The target is a BLUF domain-containing protein from Rhodobacterales, and the sequence here may be just one domain of it. Its site combines a helical surface with neighbouring strands.

Target sequence: MDIYFALYRSKSRSHLNAWIVTKIIRTSMRNNKREGLTGFLHTDKDHFLQYLEGPHDPLMRRLSVIHKDPMHYNFMILADGTIDERLFPDWDMGQIRFLQPQYE

Starting nanobody: EVQLVESGGGLVQAGGSLRLSCAASGSTLSTLLMRWYRQAPGKQRELVASIVNSGSTNYVDSVKGRFTISRDNAENTLYLQMNSLKPEDTAVYYCWDLMAKDGDGPYWGQGTQVTVSS

Folding the sequences together gives this model.
Amino acid sequence: MDIYFALYRSKSRSHLNAWIVTKIIRTSMRNNKREGLTGFLHTDKDHFLQYLEGPHDPLMRRLSVIHKDPMHYNFMILADGTIDERLFPDWDMGQIRFLQPQYE
Amino acid sequence: EVQLVESGGGLVQAGGSLRLSCAASGSTLSTLLMRWYRQAPGKQRELVASIVNSGSTNYVDSVKGRFTISRDNAENTLYLQMNSLKPEDTAVYYCWDLMAKDGDGPYWGQGTQVTVSS
């Protein structure tokens, strides 16, 4: 059974702080758990990088909702496809700290 | 109200080529995420190729190097160029659009038959 995925980026219309990011993560975790989706959210200043994986229809519906959300713009899907097993099976929408850029 | 209509299928000999087209009626094709799927008799529908708004494309391994997905925004048309066709490519091919410009979706086409004779 195929697991679908999408990797995408966007830019927040407002400045992101820890409170806003925490609220986004909590909401995403609830929605993703309900729909069988796993993935990560990474933020750098006001930019989002997100990854979602899971069943076809729930994933595609979630992508449509996220794309329409007025909190961000310049929504860009970077990659999509199928995989044989989940990359983040225990992460409903965790942050991937190892993927954050090293600041100089 | 939005309908995706595939065309360009047919019977072709192994090694041949076909170009599938998918046009939308009732709205404009999305630039966000569009795909071609196929379903062979007795098998599950499978992803063949995708194109996203960043311009990136993806293909199932069995068609890499032989198939090319593309779109023409001025013509409101999605294409699948299929070269070096094999009997294993025999299937009904479906166009798929995550959402029309109006924000509704996803949409499936009705399908077009591709038959590759040995």

The helical part carries the target's His56, Met60, Leu63, Ser64, His67 and Lys68. The strands supply Tyr4 and Met76 through Thr82, and a loop adds Phe75. Numbering runs sequentially along each chain, without an antibody scheme. Every structure here, and every verdict on binding, is computed rather than measured. Each variant mutates the nanobody's working design, the best so far, and is compared with it.

Problem: How is binding affected by Val52Thr in CDR2?

Solution: Positively, the prediction says. Val52 packs against the target's Ile77. Threonine, similar in shape but carrying a hydroxyl, keeps that contact and adds a hydrogen bond to the Ile77 backbone, which plausibly explains the gain. The binder's Leu33 now meets Ile77 too. Thr52 joins the working design.

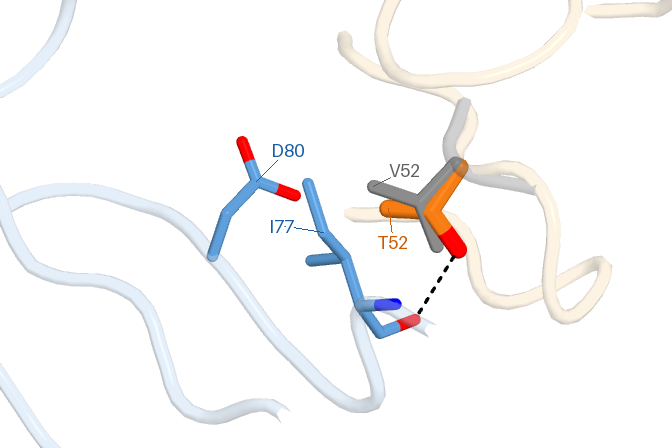
Val52Thr beside the target's Ile77 and Asp80, with the old side chain gray, the new one orange and target residues blue. Throughout, dashed lines are the polar contacts of just the one model drawn; the text follows the consensus of the predictions, so the two can differ.

Problem: Is Leu32Pro in CDR1 an upgrade over the working design?

Solution: No, it is a large predicted downgrade. Leu32 rests against the target's His67, Phe75 and Ile77. Proline is shorter and constrains the backbone, but the variant yields no reliable bound structure, so contacts cannot tell us the cause.

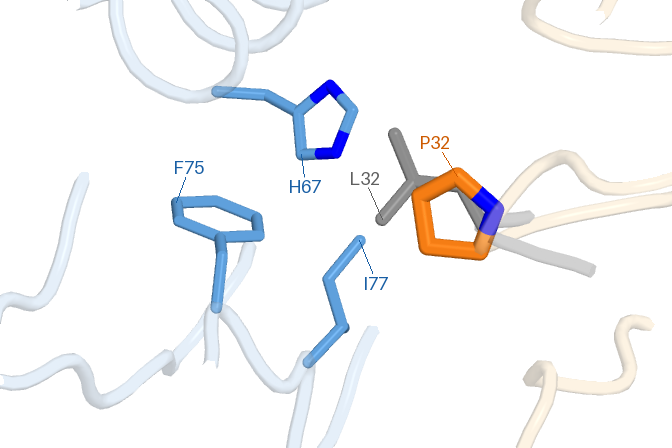
Leu32Pro, overlaid on the earlier design's pose, with the target's His67, Phe75 and Ile77.

Problem: What is your call on Leu32Gly with Leu98Met: keep, cut or indifferent?

Solution: Cut; predicted binding worsens sharply. Glycine removes the side chain facing the target's His67, Phe75 and Ile77, while methionine puts a more flexible one in CDR3, where Leu98 meets the target's Met60. No dependable complex emerges, and either mutation could be responsible.

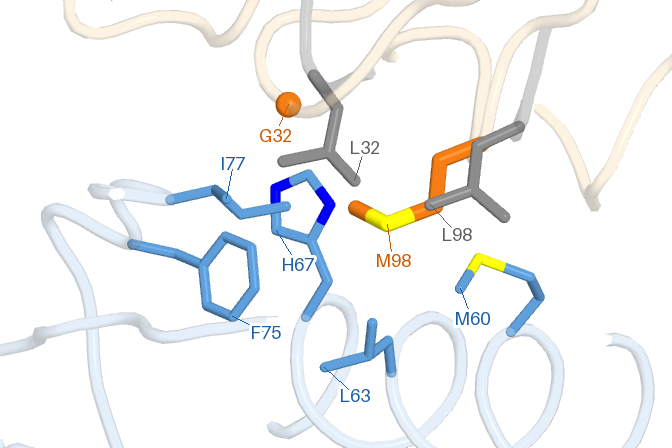
Leu32Gly and Leu98Met with the target's Met60, Leu63, His67, Phe75 and Ile77.

Problem: What does Arg35Ser in CDR1 do to binding?

Solution: It is predicted to weaken it greatly. Arg35 forms a salt bridge with the target's Asp80, hydrogen-bonds to His56 and lies against Tyr4 and Met60. Serine has neither the charge nor the reach, which probably explains why the placement becomes uncertain.

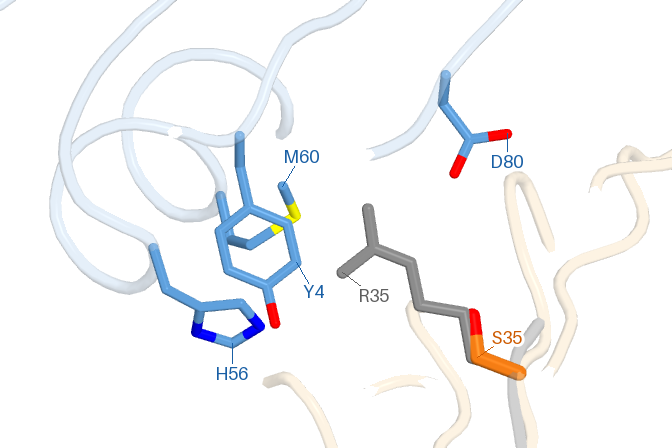
Arg35Ser, overlaid on the earlier design's pose, with the target's Tyr4, His56, Met60 and Asp80.

Problem: Is Leu32Gly with Gly103Val an upgrade?

Solution: No, the model makes it a steep downgrade. Position 32 again loses its side chain, and valine may restrict CDR3 where the Gly103 backbone hydrogen-bonds to the target's Lys68. With no trustworthy structure and no test of either mutation alone, we cannot divide the blame.

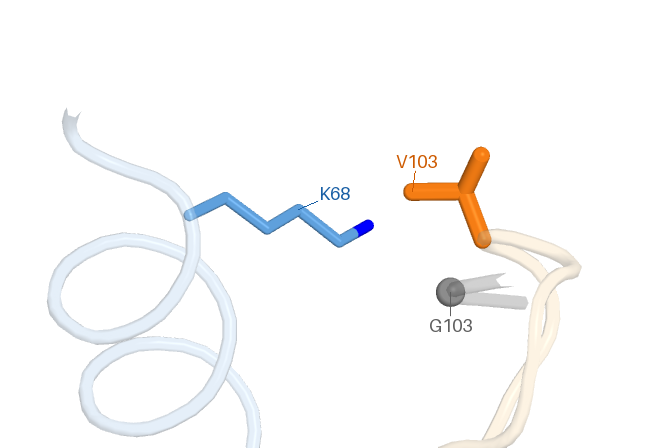
Gly103Val, overlaid on the earlier design's pose, with the target's Lys68.

Problem: Keep, cut or indifferent for Leu33Ala in CDR1?

Solution: Cut; computed binding falls a long way. Leu33 leans on the target's Ile77, and alanine's methyl group is probably too short to maintain that hydrophobic contact. The variant cannot be placed with confidence.

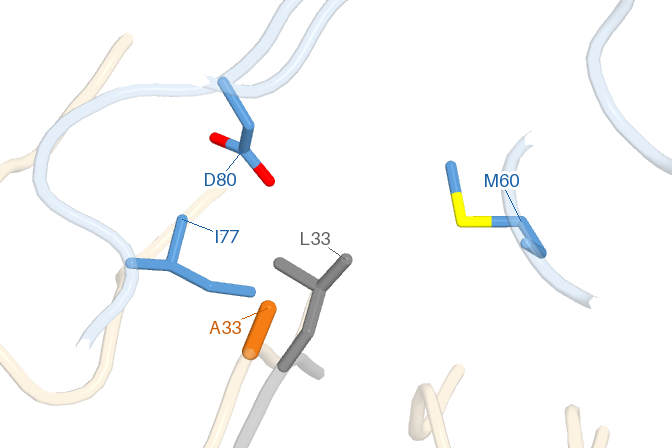
Leu33Ala with the target's Met60, Ile77 and Asp80.

Problem: How is binding affected by Ser56Lys in CDR2?

Solution: Very negatively, by prediction. The binder's Ser56 hydrogen-bonds to the backbone of the target's Leu78. A long, charged lysine is unlikely to reproduce that close approach, though no firm structure is available to show it.

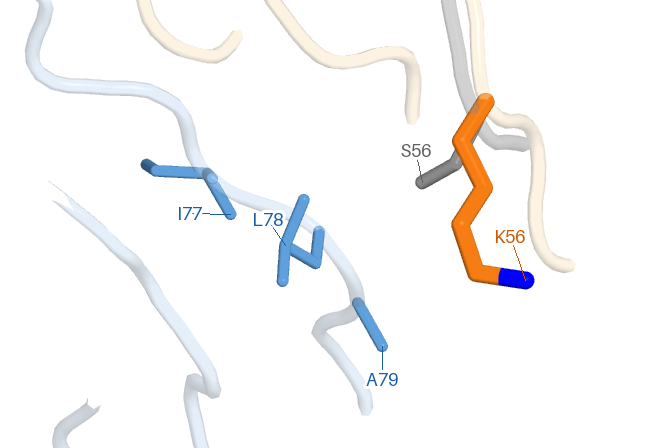
Ser56Lys, overlaid on the earlier design's pose, with the target's Ile77, Leu78 and Ala79.

Problem: Is Leu32Ile with Ser50Lys a step up?

Solution: No, it is a big predicted step down. Isoleucine changes the branching beside the target's His67, Phe75 and Ile77. In CDR2, Ser50 hydrogen-bonds to the target's Asp80; lysine offers a complementary charge but may not fit. The binding arrangement is unresolved, and the two effects cannot be separated.

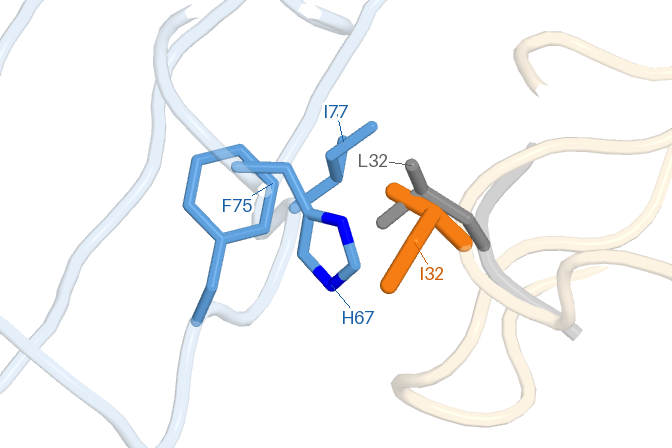
Leu32Ile with the target's His67, Phe75 and Ile77.

Problem: Your call on Ser50Leu: keep, cut or indifferent?

Solution: Cut; modelled binding is much worse, with no convincing complex. Leucine cannot hydrogen-bond to the target's Asp80 as serine does, and it adds bulk. Together with the lysine variant, this suggests that position 50 suits a small polar residue.

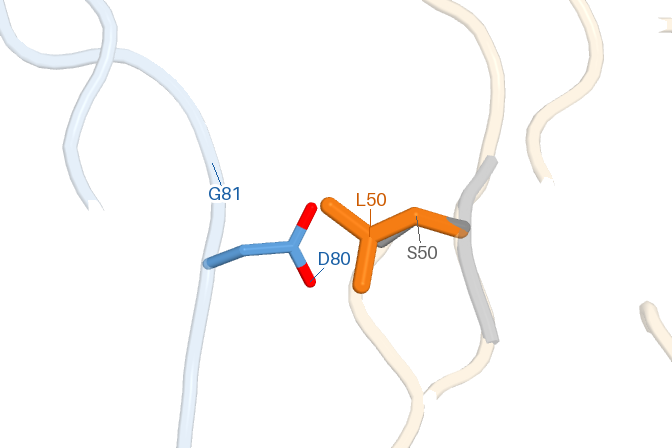
Ser50Leu, overlaid on the earlier design's pose, with the target's Asp80 and Gly81.

Problem: How does binding respond to Leu33Glu?

Solution: It drops heavily in the prediction. Glutamate replaces the hydrophobic partner of the target's Ile77 with a charge that is costly to bury. The structure is uncertain, but the alanine and glutamate results both point to a need for nonpolar packing.

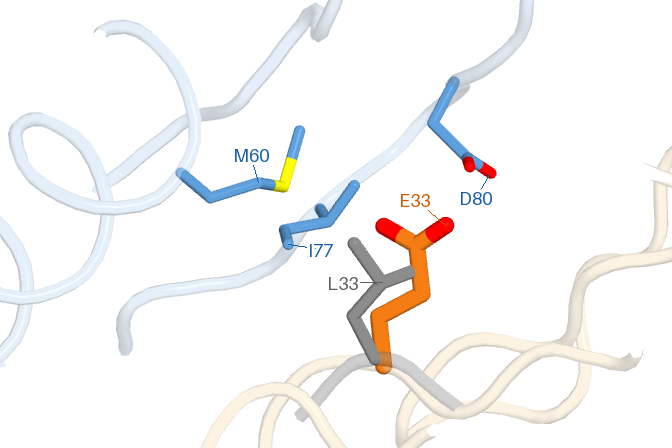
Leu33Glu, overlaid on the earlier design's pose, with the target's Met60, Ile77 and Asp80.

Problem: Is Leu32Pro with Met99Asp an upgrade?

Solution: Yes, it is a predicted upgrade. Pro32 retains leucine's contacts with the target's His67, Phe75 and Ile77. In CDR3, Met99 lies against the target's His67 and Lys68; aspartate gives up Lys68 but stays on His67 and hydrogen-bonds to it. The binder's Tyr37 also gains packing with the target's His56, and its Leu98 with the target's Leu63.

Proline alone fares badly, so Asp99 makes the difference when Pro32 is present, perhaps through that new bond. Whether proline itself helps is unknown. Both mutations join the working design.

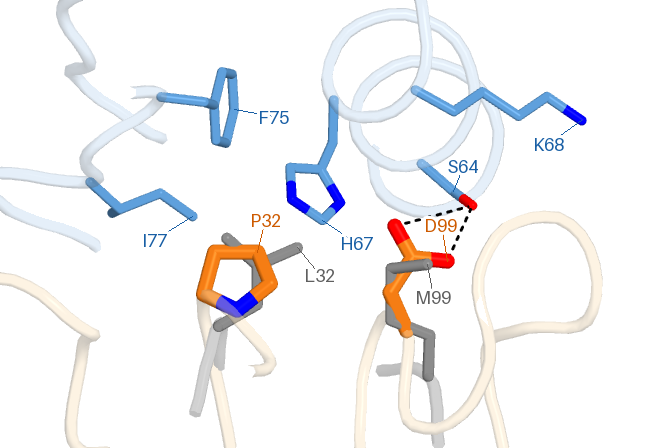
Leu32Pro and Met99Asp with the target's Ser64, His67, Lys68, Phe75 and Ile77.

Problem: Keep, cut or indifferent for Thr52Glu?

Solution: Cut; expected binding worsens greatly. Glutamate still touches the target's Ile77, reaches Ala79 and Asp80, and hydrogen-bonds to the Asp80 backbone. However, the bond to the Ile77 backbone disappears, as does the one from the binder's Ser56 to the target's Leu78. Glutamate also brings its negative charge close to Asp80's, and these costs apparently outweigh the added contacts.

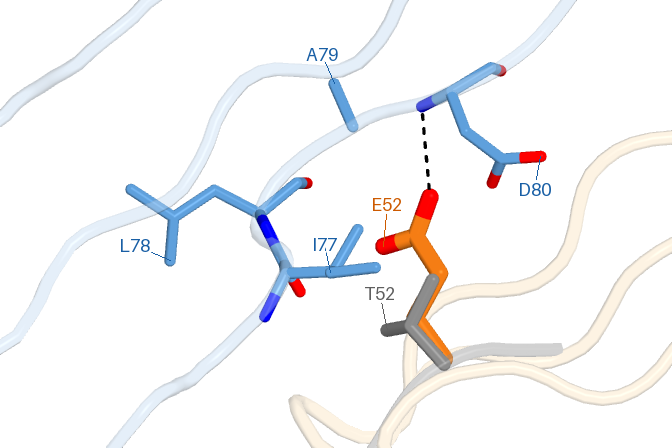
Thr52Glu with the target's Ile77, Leu78, Ala79 and Asp80.

Problem: How is binding affected by Leu33Trp with Asp99His?

Solution: Very negatively, the model predicts, and it finds no secure placement. Tryptophan may crowd the space beside the target's Ile77, while histidine may not reproduce aspartate's hydrogen bond to the target's His67. Either or both could account for the loss.

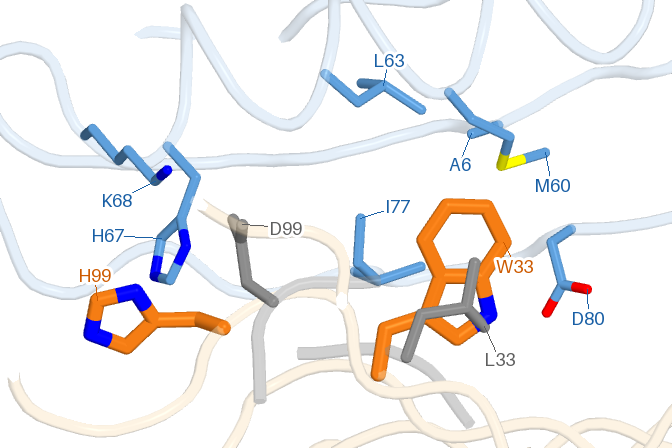
Leu33Trp and Asp99His with target residues including Met60, His67, Lys68 and Ile77.

Problem: Is Arg35Glu an upgrade over the working design?

Solution: No, it is a major predicted downgrade. The salt bridge to the target's Asp80 becomes a meeting of like charges, and packing with Tyr4 and Met60 is lost. The binder's Leu33 picks up Met60, but its Ser56 loses the bond to the target's Leu78. As with serine, the result suggests that arginine's length and positive charge matter.

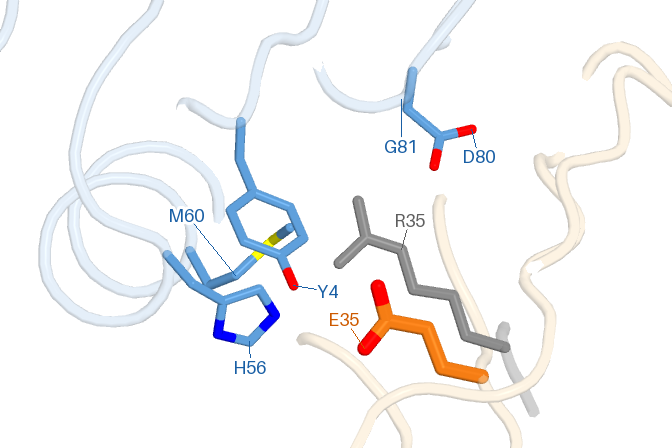
Arg35Glu with the target's Tyr4, His56, Met60, Asp80 and Gly81.

Problem: Your call on Pro32Leu with Asp102Thr: keep, cut or indifferent?

Solution: Cut; predicted binding is far worse. Leucine meets the same target residues as proline. In CDR3, Asp102 only grazes the target's Lys68, and threonine makes no lasting contact. Nearby, the binder's Leu98 and Asp99 lose their packing with the target's Leu63 and His67, respectively. CDR3 may have loosened, but these contacts do not say which mutation is responsible.

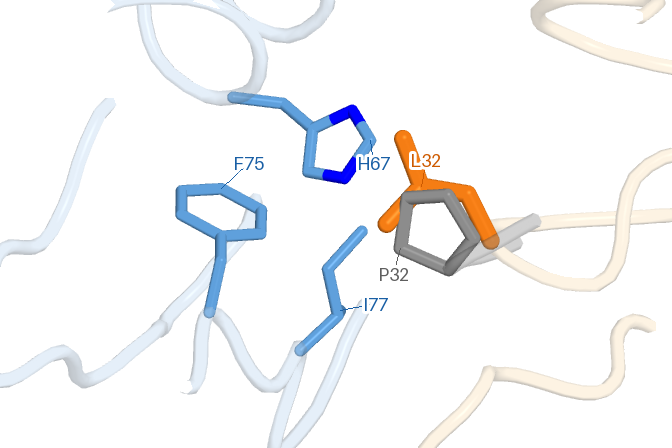
Pro32Leu with the target's His67, Phe75 and Ile77.

Problem: What does Asn53Leu in CDR2 do to binding?

Solution: It lowers predicted binding severely. Leucine keeps the contact with the target's Met76 but lacks the amide for hydrogen bonds to the Phe75 and Ile77 backbone. The binder's Thr52 and Ser54 also lose their bonds to Ile77, and Ser54 leaves Met76. Asn53 therefore seems to hold its neighbours against the strand.

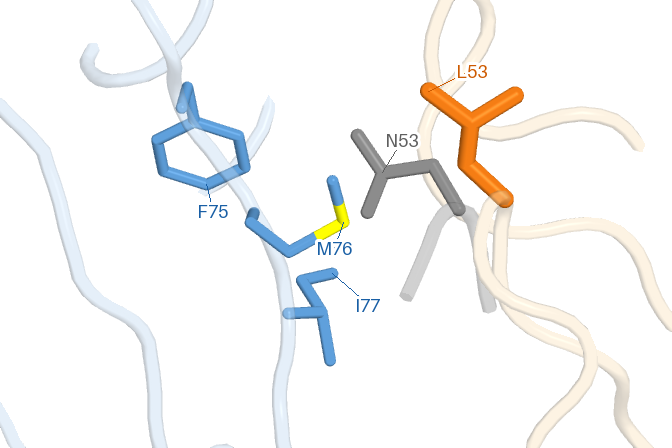
Asn53Leu with the target's Phe75, Met76 and Ile77.

The best design overall carries Leu32Pro, Val52Thr and Met99Asp. It has a confidently modelled interface and is predicted to bind far better than the starting nanobody.

Final sequence: EVQLVESGGGLVQAGGSLRLSCAASGSTLSTPLMRWYRQAPGKQRELVASITNSGSTNYVDSVKGRFTISRDNAENTLYLQMNSLKPEDTAVYYCWDLDAKDGDGPYWGQGTQVTVSS

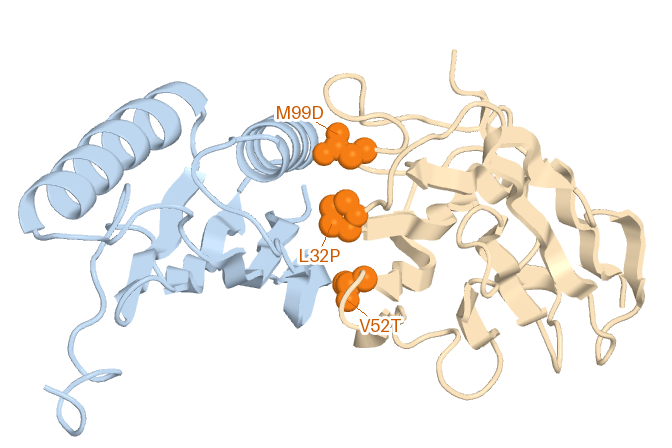
The final complex, with the target pale blue, the binder pale orange and side chains that differ from the start shown as orange spheres.

What does this target want from a binder? The predictions favor compact polar side chains in CDR2, with Thr52, Asn53, Ser54 and Ser56 hydrogen-bonding to the target's backbone between Phe75 and Leu78. For the target's Asp80, they favor a long, positive Arg35 and a small hydroxyl at Ser50. The target's Ile77 suits a medium-sized hydrophobe, Leu33.

On the helical side, the favored design pairs Pro32 with Asp99, which bonds to the target's His67. Trp96 and Leu98 cover the target's Met60, while framework Tyr37 and Leu47 meet its His56 and Tyr4, though none of these binder residues is tested alone.

The predictions argue against negative charge at binder positions 33, 35 and 52, shrinking 33 or 35, putting larger side chains in place of the serines at 50 or 56, removing the amide at 53, and introducing Pro32 while Met99 remains.